A minibinder for the stress response protein NhaX

A leucine on a strand near the C-terminus lay at the heart of the site on NhaX, a stress response protein from Planctomycetota. The variants of a 65-residue minibinder ranked here were compared through computed structures, so every effect on binding is a prediction rather than a measurement.

Target sequence, possibly a single domain of the protein: MNHFENSKILAPYDFSKFSLEAVETAMKIAGKNENVTVLHVVDPVPLYGYSGDTGLGMAGGADWGLPEIGLAAQIDDDHVHRALKTMQAEFNNARHQGLNYDTVVNDPTHGITEYAEQNAFDLIVLPSHGRTGVTRLLIGSTAERVVRFAHCPVLVLRS

Starting binder: PIIEEYLGHRIEIYDDHVIAYPIHPSPDPDANLNVEFMKPKNEEELAAIAEFVRQMIREWLARHQ

The predicted pose of the binder on its target:
């Protein structure tokens, strides 16, 4: 029995093949899919990038500031629903039965580390960071920051 | 750090992390097991992680013959 068997394991997921590998590694470590949570973090930063101008309320330029927070909340809800639906479709097979899914709105680093701490996860499993598989220059800076701020062990897969 | 060789892999055990990689890596990046465990809670967990890394190597080799 491995040290993390029956542990609560968090596997951040960004719809890449690498993050799928991390989820499957987490499943093997946990021994039960029910102990693994697949988490997608919706980064609101691109949405807030337009809040400083009249882009959201062009016709009512005087009113644009009012929907700034409201629009972000609405878009984030839409992103959460789409992410959950897409994850459900991606993992709709027998070997993934029992996985837990969640989606939160936050920057990727704090979305992962705060979620893990608040829900008492015992391990975070992060994917390899080379989306092209070419060089370490494509390393996810998110992975480095998650390791820095996490309050539990972090496994980083490199292959 | 404590350094050991285990089934064609080097395991390096530091106070706050464990890394493992092949001593003679394949040029095919998908044909290597390369992992890093960070932030063990204490020395007991560090030792348990090192043993878990040995288990990962055994299982990986069994799958890749």
């Amino acid at each position: 029995m491995n040290h993390f068997e029956n542990s609560k394991i968090l596997a951040p997921y960004d719809f890449s093949k690498f993050s799928l590998e991390a989820v499957e590694t987490a499943m093997k470590i946990a021994g039960k899919n029910e102990n693994v949570t697949v988490l997608h973090v919706v980064d609101p930063v691109p949405l807030y990038g337009y809040s400083g101008d009249t882009g959201l309320g062009m016709a009512g330029g005087a009113d644009w500031g009012l929907p700034e927070i409201g629009l972000a909340a609405q878009i984030d809800d839409d992103h959460v629903h789409r992410a959950l639906k897409t994850m459900q479709a991606e993992f709709n097979n027998a070997r993934h039965q029992g996985l837990n899914y969640d989606t939160v709105v936050n920057d990727p680093t704090h979305g992962i580390t705060e979620y893990a701490e608040q829900n008492a996860f015992d391990l975070i499993v992060l994917p390899s960071h080379g989306r092209t598989g070419v060089t370490r220059l494509l390393i996810g800076s998110t992975a480095e920051r998650v390791v820095r701020f996490a309050h539990c062990p972090v496994l980083v897969l490199r292959s | 750090p404590i350094i050991e060789e285990y089934l064609g892999h080097r395991i390096e055990i530091y106070d706050d992390h464990v890394i493992a990689y092949p001593i003679h890596p394949s040029p095919d990046p998908d044909a290597n097991l390369n992992v890093e465990f960070m932030k063990p809670k204490n020395e007991e967990e560090l030792a348990a992680i090192a043993e878990f890394v040995r288990q990962m190597i055994r299982e990986w080799l069994a799958r890749h013959q």

That leucine, target L155, was covered by V35 and F37 of the binder's fourth strand. Along the same strand, binder N34, E36 and M38 made backbone hydrogen bonds with target R158, V156 and V154, respectively. The binder's helix rested against the target's N-terminal loop (N2, H3 and F4) and against I29 on a target helix.

Step 1. P40F, in the binder loop after the fourth strand, decreased predicted affinity. The proline had only grazed target P153, and the much larger phenylalanine did no more. The contacts did not explain the loss, though proline's rigidity may have helped shape the loop. The starting design remained the running best.

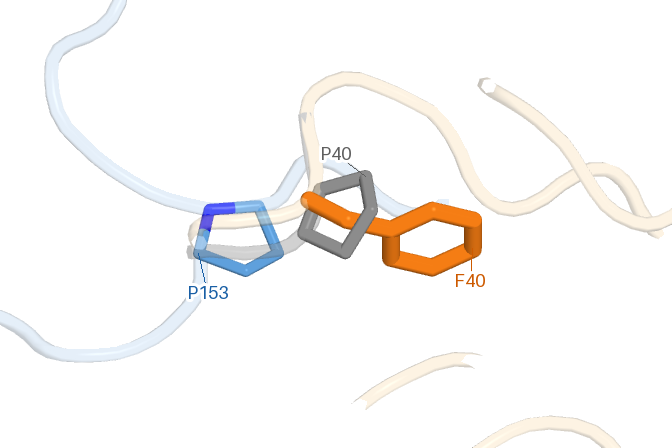
P40F beside target P153, with the old side chain in gray, the new one in orange and the target in blue. In every panel, a dashed line is a polar contact in that particular model; the text goes by what most predictions agree on, which may be fewer bonds.

Step 2. K39N, in the same loop, left predicted binding about the same and was not kept. The lysine had hydrogen-bonded to the backbone of target V147, R148 and A150, at the end of a helix. The shorter asparagine lay against target C152 instead, which suggested that a polar residue could serve here without those particular bonds.

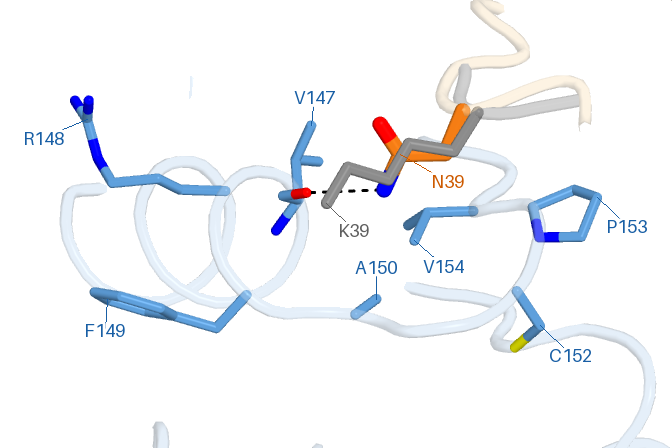
K39N with target V147, R148, A150 and C152.

Step 3. With F37L, on the binder's fourth strand, predicted binding was far stronger. Phenylalanine had touched target F4 and L155; leucine kept only L155, while M56 on the binder's helix gained a contact with that same residue. A smaller, still hydrophobic side chain probably let strand and helix settle more closely around L155. This variant became the running best.

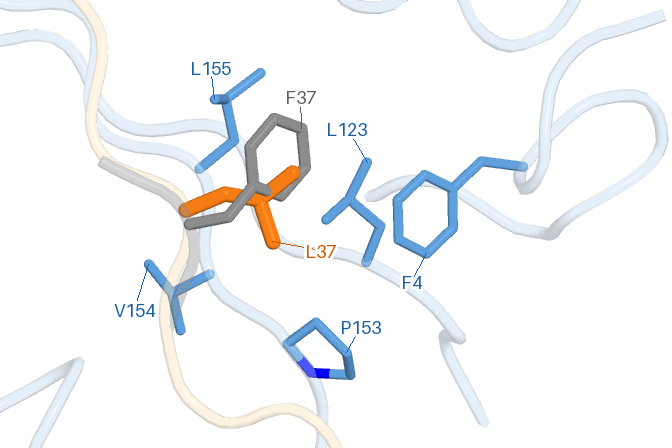
F37L among target F4, L123, P153 and L155.

Step 4. M56W, on the binder's helix, ranked far worse and was dropped. Tryptophan retained methionine's contact with target L155 and also reached target T25 and I29. Elsewhere, binder L37 picked up target F4, and binder R63 stopped leaning on target K28. Despite the added contacts, the rigid indole was probably too bulky for a space that suited flexible methionine.

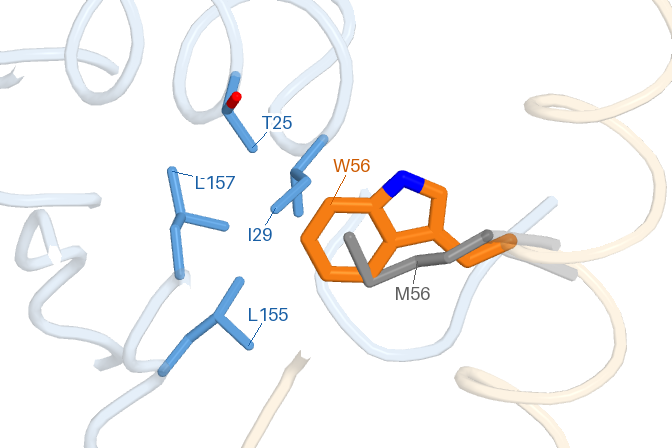
M56W with target T25, I29, L155 and L157.

Step 5. The predicted effect of Q55H, one position earlier on the helix, was neutral, and the running best stood. Glutamine and histidine both rested on target N2. This contact near the target's N-terminus seemed to accept either polar side chain.

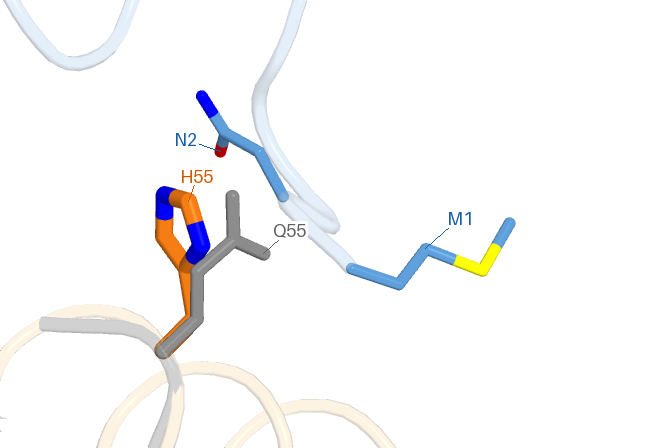
Q55H next to target M1 and N2.

Step 6. F52Y, also on the helix, made the modelled interaction much weaker, so phenylalanine stayed. Its ring had nestled among target N2, H3, F4 and I29. The tyrosine variant could not be placed reliably on the target, leaving no new contacts to interpret. One plausible explanation is that the added hydroxyl found neither room nor a hydrogen-bond partner.

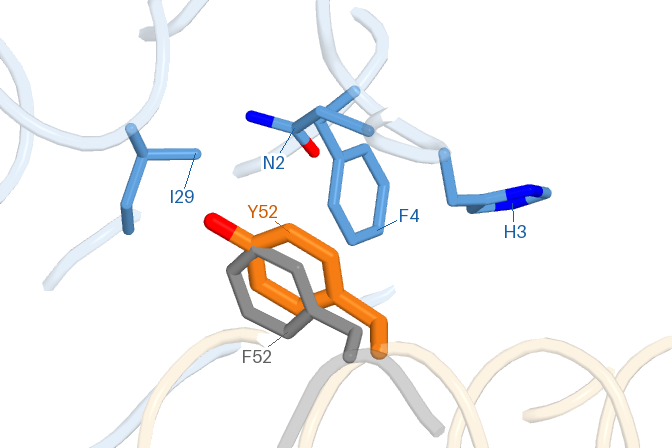
F52Y with target N2, H3, F4 and I29.

Step 7. E12Q, on the binder's second strand, ranked level with the running best and was not carried forward. Neither residue touched the target consistently, so removing the negative charge presumably mattered little to the interface.

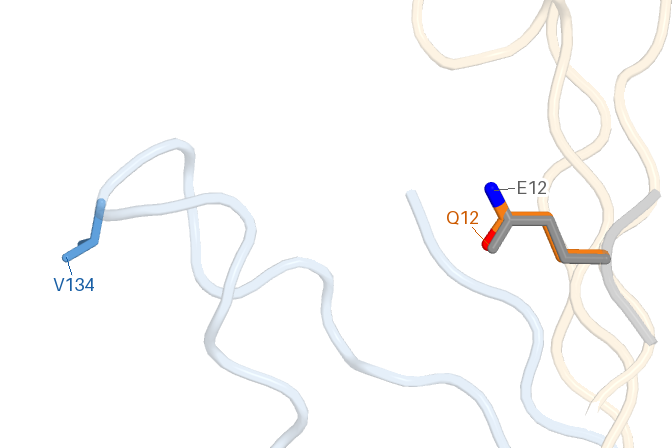
E12Q shown with target V134.

Step 8. Predicted affinity hardly moved with the helix substitution A48L, and alanine was retained. Both side chains lay against target H3, so the extra carbons found no new partner. A salt bridge between binder D30 and target K17 disappeared at no evident net cost.

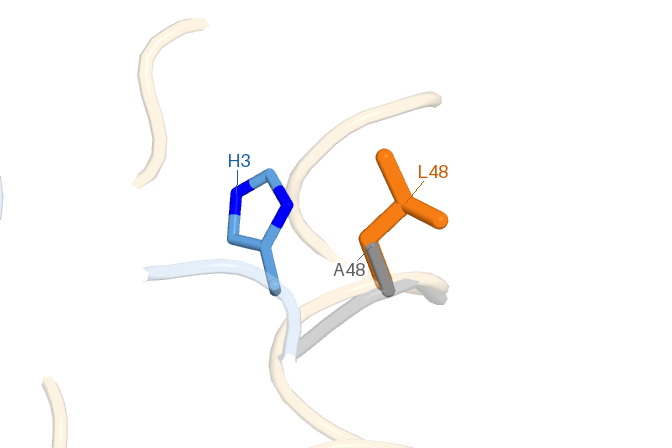
A48L beside target H3.

Step 9. N34L, on the fourth strand, made no clear difference to predicted binding and was set aside. The backbone hydrogen bond to target R158 survived, while the packing moved from R158 to target T135. Binder D30 lost its salt bridge with target K17 but also its unfavorable closeness to target E21, and binder V35 came off target L155. These changes may have roughly cancelled.

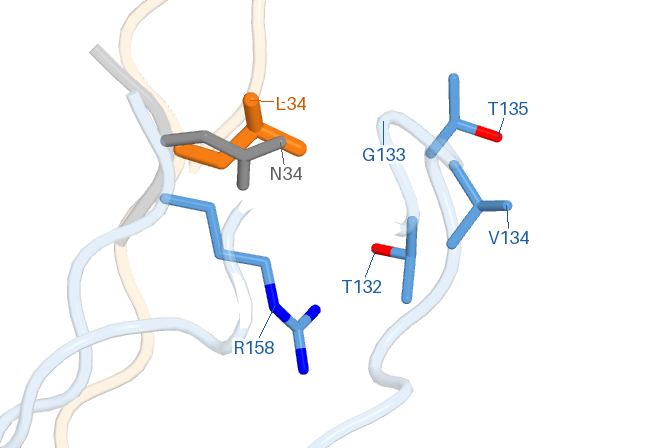
N34L with target V134, T135 and R158.

Step 10. E36F, further along that strand, had a negative predicted effect and was not kept. Glutamate had formed salt bridges with target R136 and R158. Phenylalanine preserved the backbone bond to target V156 and pressed against target I139 and V156, but the binder shifted. Binder L33 met target S159, while binder N34 and V35 lost their packing on R158 and L155. The new hydrophobic contacts apparently did not repay the lost charge pairing and the displacement.

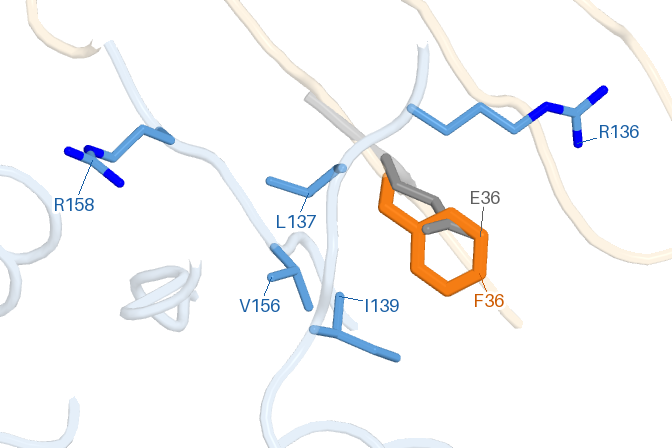
E36F among target R136, I139, V156 and R158.

Step 11. N34V ranked about the same as the running best, which was left unchanged. Valine held the backbone bond to target R158 but leaned on target L137 instead of the arginine. Binder V35 again left target L155, and binder E36 lost its salt bridge to R158, suggesting that this bridge alone was dispensable.

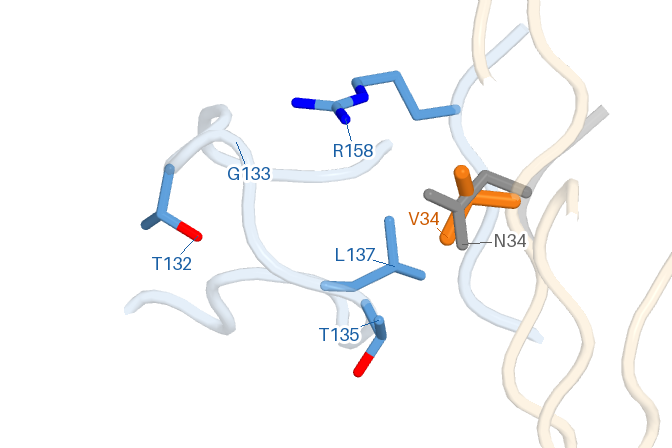
N34V with target T135, L137 and R158.

Step 12. Predicted affinity decreased sharply with M56G, and methionine stayed in the helix. Glycine gave up the contact with target L155 and made no lasting one in its place. Salt bridges from binder D30 to target K17 and from binder E36 to target R158 also vanished. Glycine probably left a cavity and may have loosened the helix. Together with the tryptophan result, this pointed to a need for intermediate size.

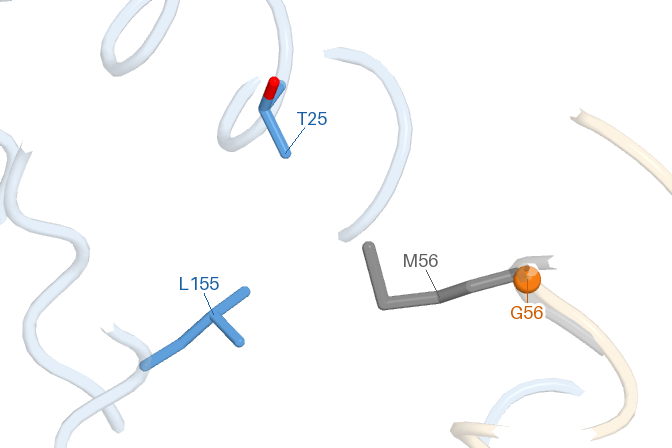
M56G with target T25 and L155.

Step 13. The loop substitution K39L gave far weaker predicted binding and was discarded. Leucine's side chain could not replace lysine's hydrogen bonds to the backbone of target V147, R148 and A150, and it settled on target P153. Binder P40 gained contacts with target C152 and P153, but binder V35 and M38 lost theirs with target L155 and V156. Since asparagine had been tolerated, albeit before F37L, the likely trouble was a nonpolar residue here disturbing the neighboring strand's fit.

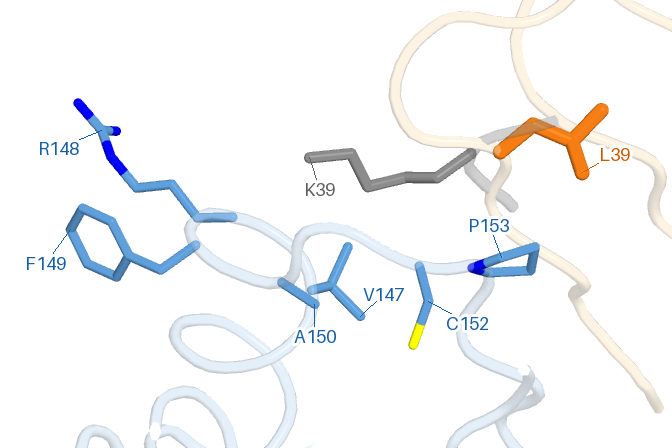
K39L with target V147, R148, A150 and P153.

Step 14. N34I left the modelled interaction essentially unchanged, so asparagine remained. Isoleucine touched target R131 and L137 and kept the backbone bond to R158. Binder Y21, P25 and E36 gained contacts with target T135, V134 and L137, respectively, while the losses seen with valine recurred. Every residue tried at position 34 preserved the backbone bond, which may explain the indifference to its side chain.

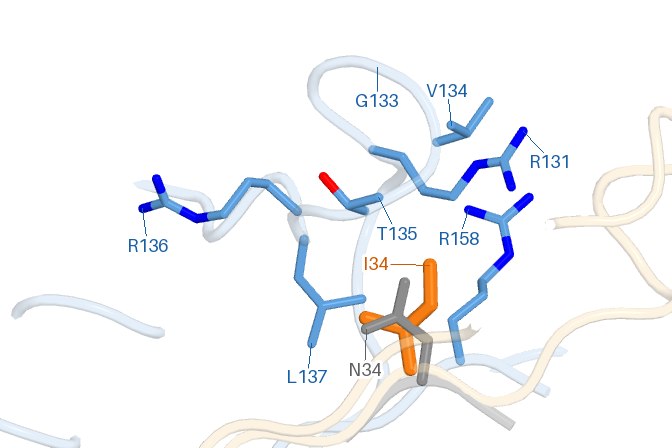
N34I among target R131, V134, T135, L137 and R158.

Step 15. I49F, on the binder's helix, increased predicted affinity. Isoleucine had reached only target F4, whereas phenylalanine spanned target H3, F4 and P153, and binder L37 also came into contact with F4. The broad aromatic ring probably filled space between the target's N-terminal loop and the loop carrying P153. The substitution joined F37L in the running best.

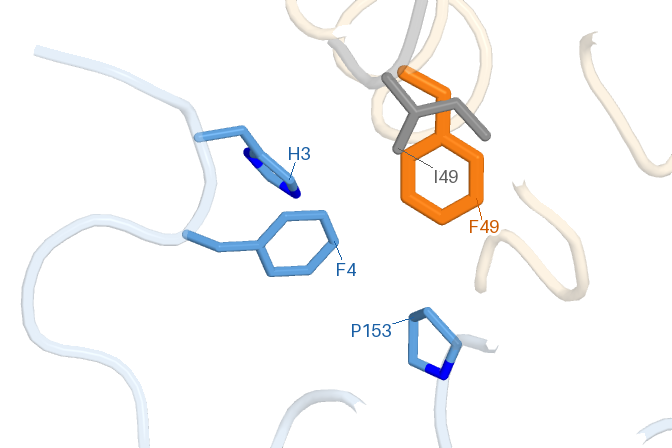
I49F with target H3, F4 and P153.

Step 16. M38R, on the fourth strand, had little predicted effect and was not adopted. Arginine maintained the backbone bond to target V154 and the contact with target V147 but gave up target V156, and binder K39 no longer packed against V147. The arginine's long aliphatic stem may have stood in for much of the methionine.

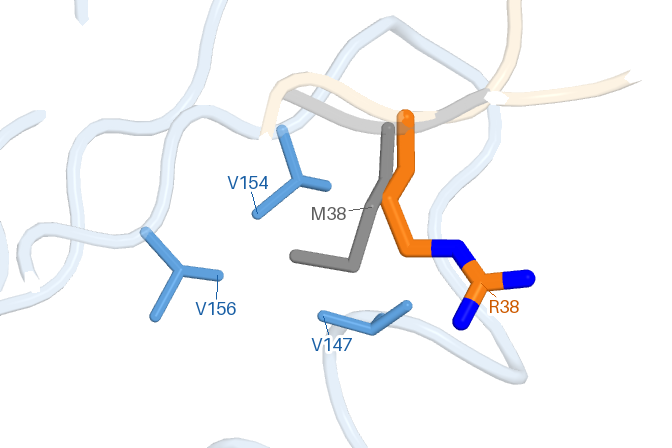
M38R beside target V147, V154 and V156.

Step 17. With L37N, on the same strand, the design ranked far worse, and leucine was kept. Asparagine abandoned target F4 and L155 for target V147 as the binder changed position. Binder M38 moved from target V147 and V156 to F4, and binder F52 lost target H3. A polar amide is costly to bury, which probably made it a poor match for this hydrophobic patch despite its similarity to leucine in size.

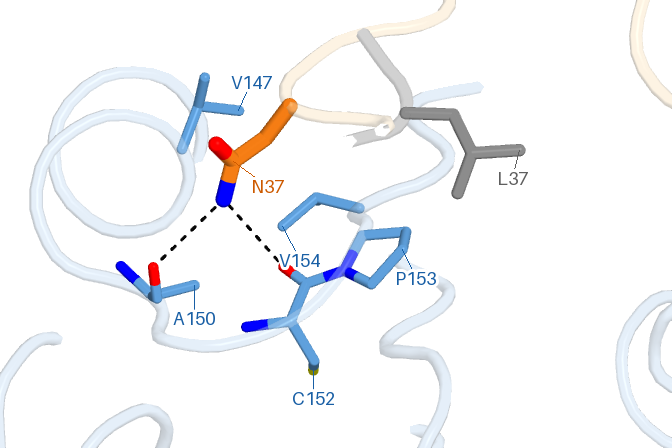
L37N, with the old binder superimposed on the new pose, near target V147, A150, P153 and V154.

Step 18. R63E, near the end of the binder's helix, left predicted affinity about where it had been and was not taken up. Arginine had lain against target K28 despite their like charges, and glutamate formed a salt bridge with it. Better charge matching brought no clear gain, perhaps because water screened this pair at the edge of the site.

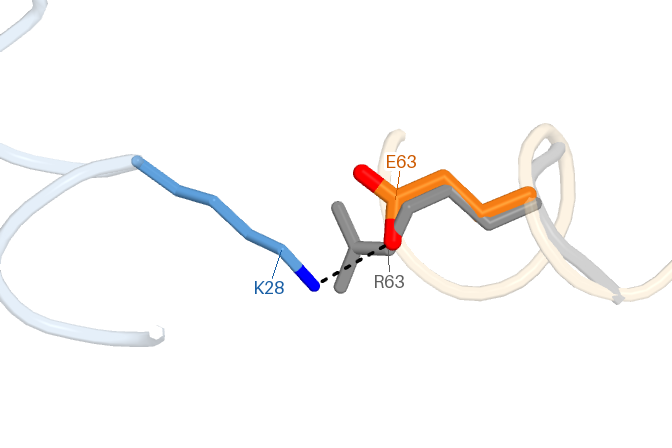
R63E next to target K28.

The best design overall came from step 15 and carried F37L and I49F. It ranked far better than the start, and its interface was predicted with confidence.

Final binder: PIIEEYLGHRIEIYDDHVIAYPIHPSPDPDANLNVELMKPKNEEELAAFAEFVRQMIREWLARHQ

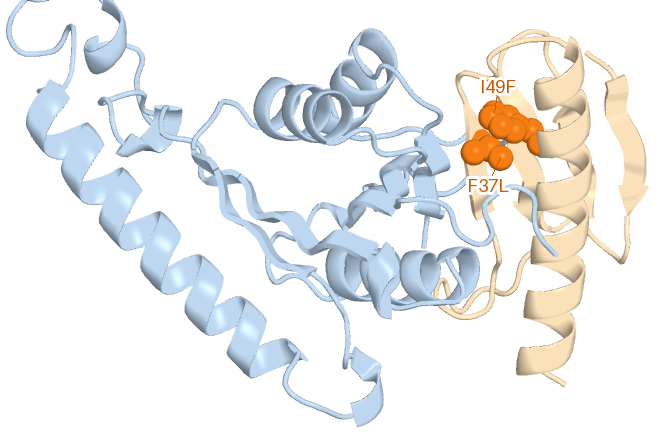
The whole final complex, with the target in pale blue, the binder in pale orange and the side chains changed by F37L and I49F as orange spheres.

The predictions favored a binder that paired its strand backbone with target V154, V156 and R158 and covered target F4 and L155 with hydrophobic side chains of the appropriate size. On the binder, that meant leucine at 37, phenylalanine at 49 and 52, and methionine at 56. Around this core, they favored glutamate at 36 near the target's arginines, a polar residue such as lysine or asparagine at 39, and proline at 40. Binder positions 12, 34, 38, 48, 55 and 63 accepted the substitutions tried without clear gain or loss.

The choices to avoid, by the same predictions, were a bulky ring or a polar amide at 37, tyrosine at 52, a very large or absent side chain at 56, leucine at 39, and phenylalanine at 36 or 40.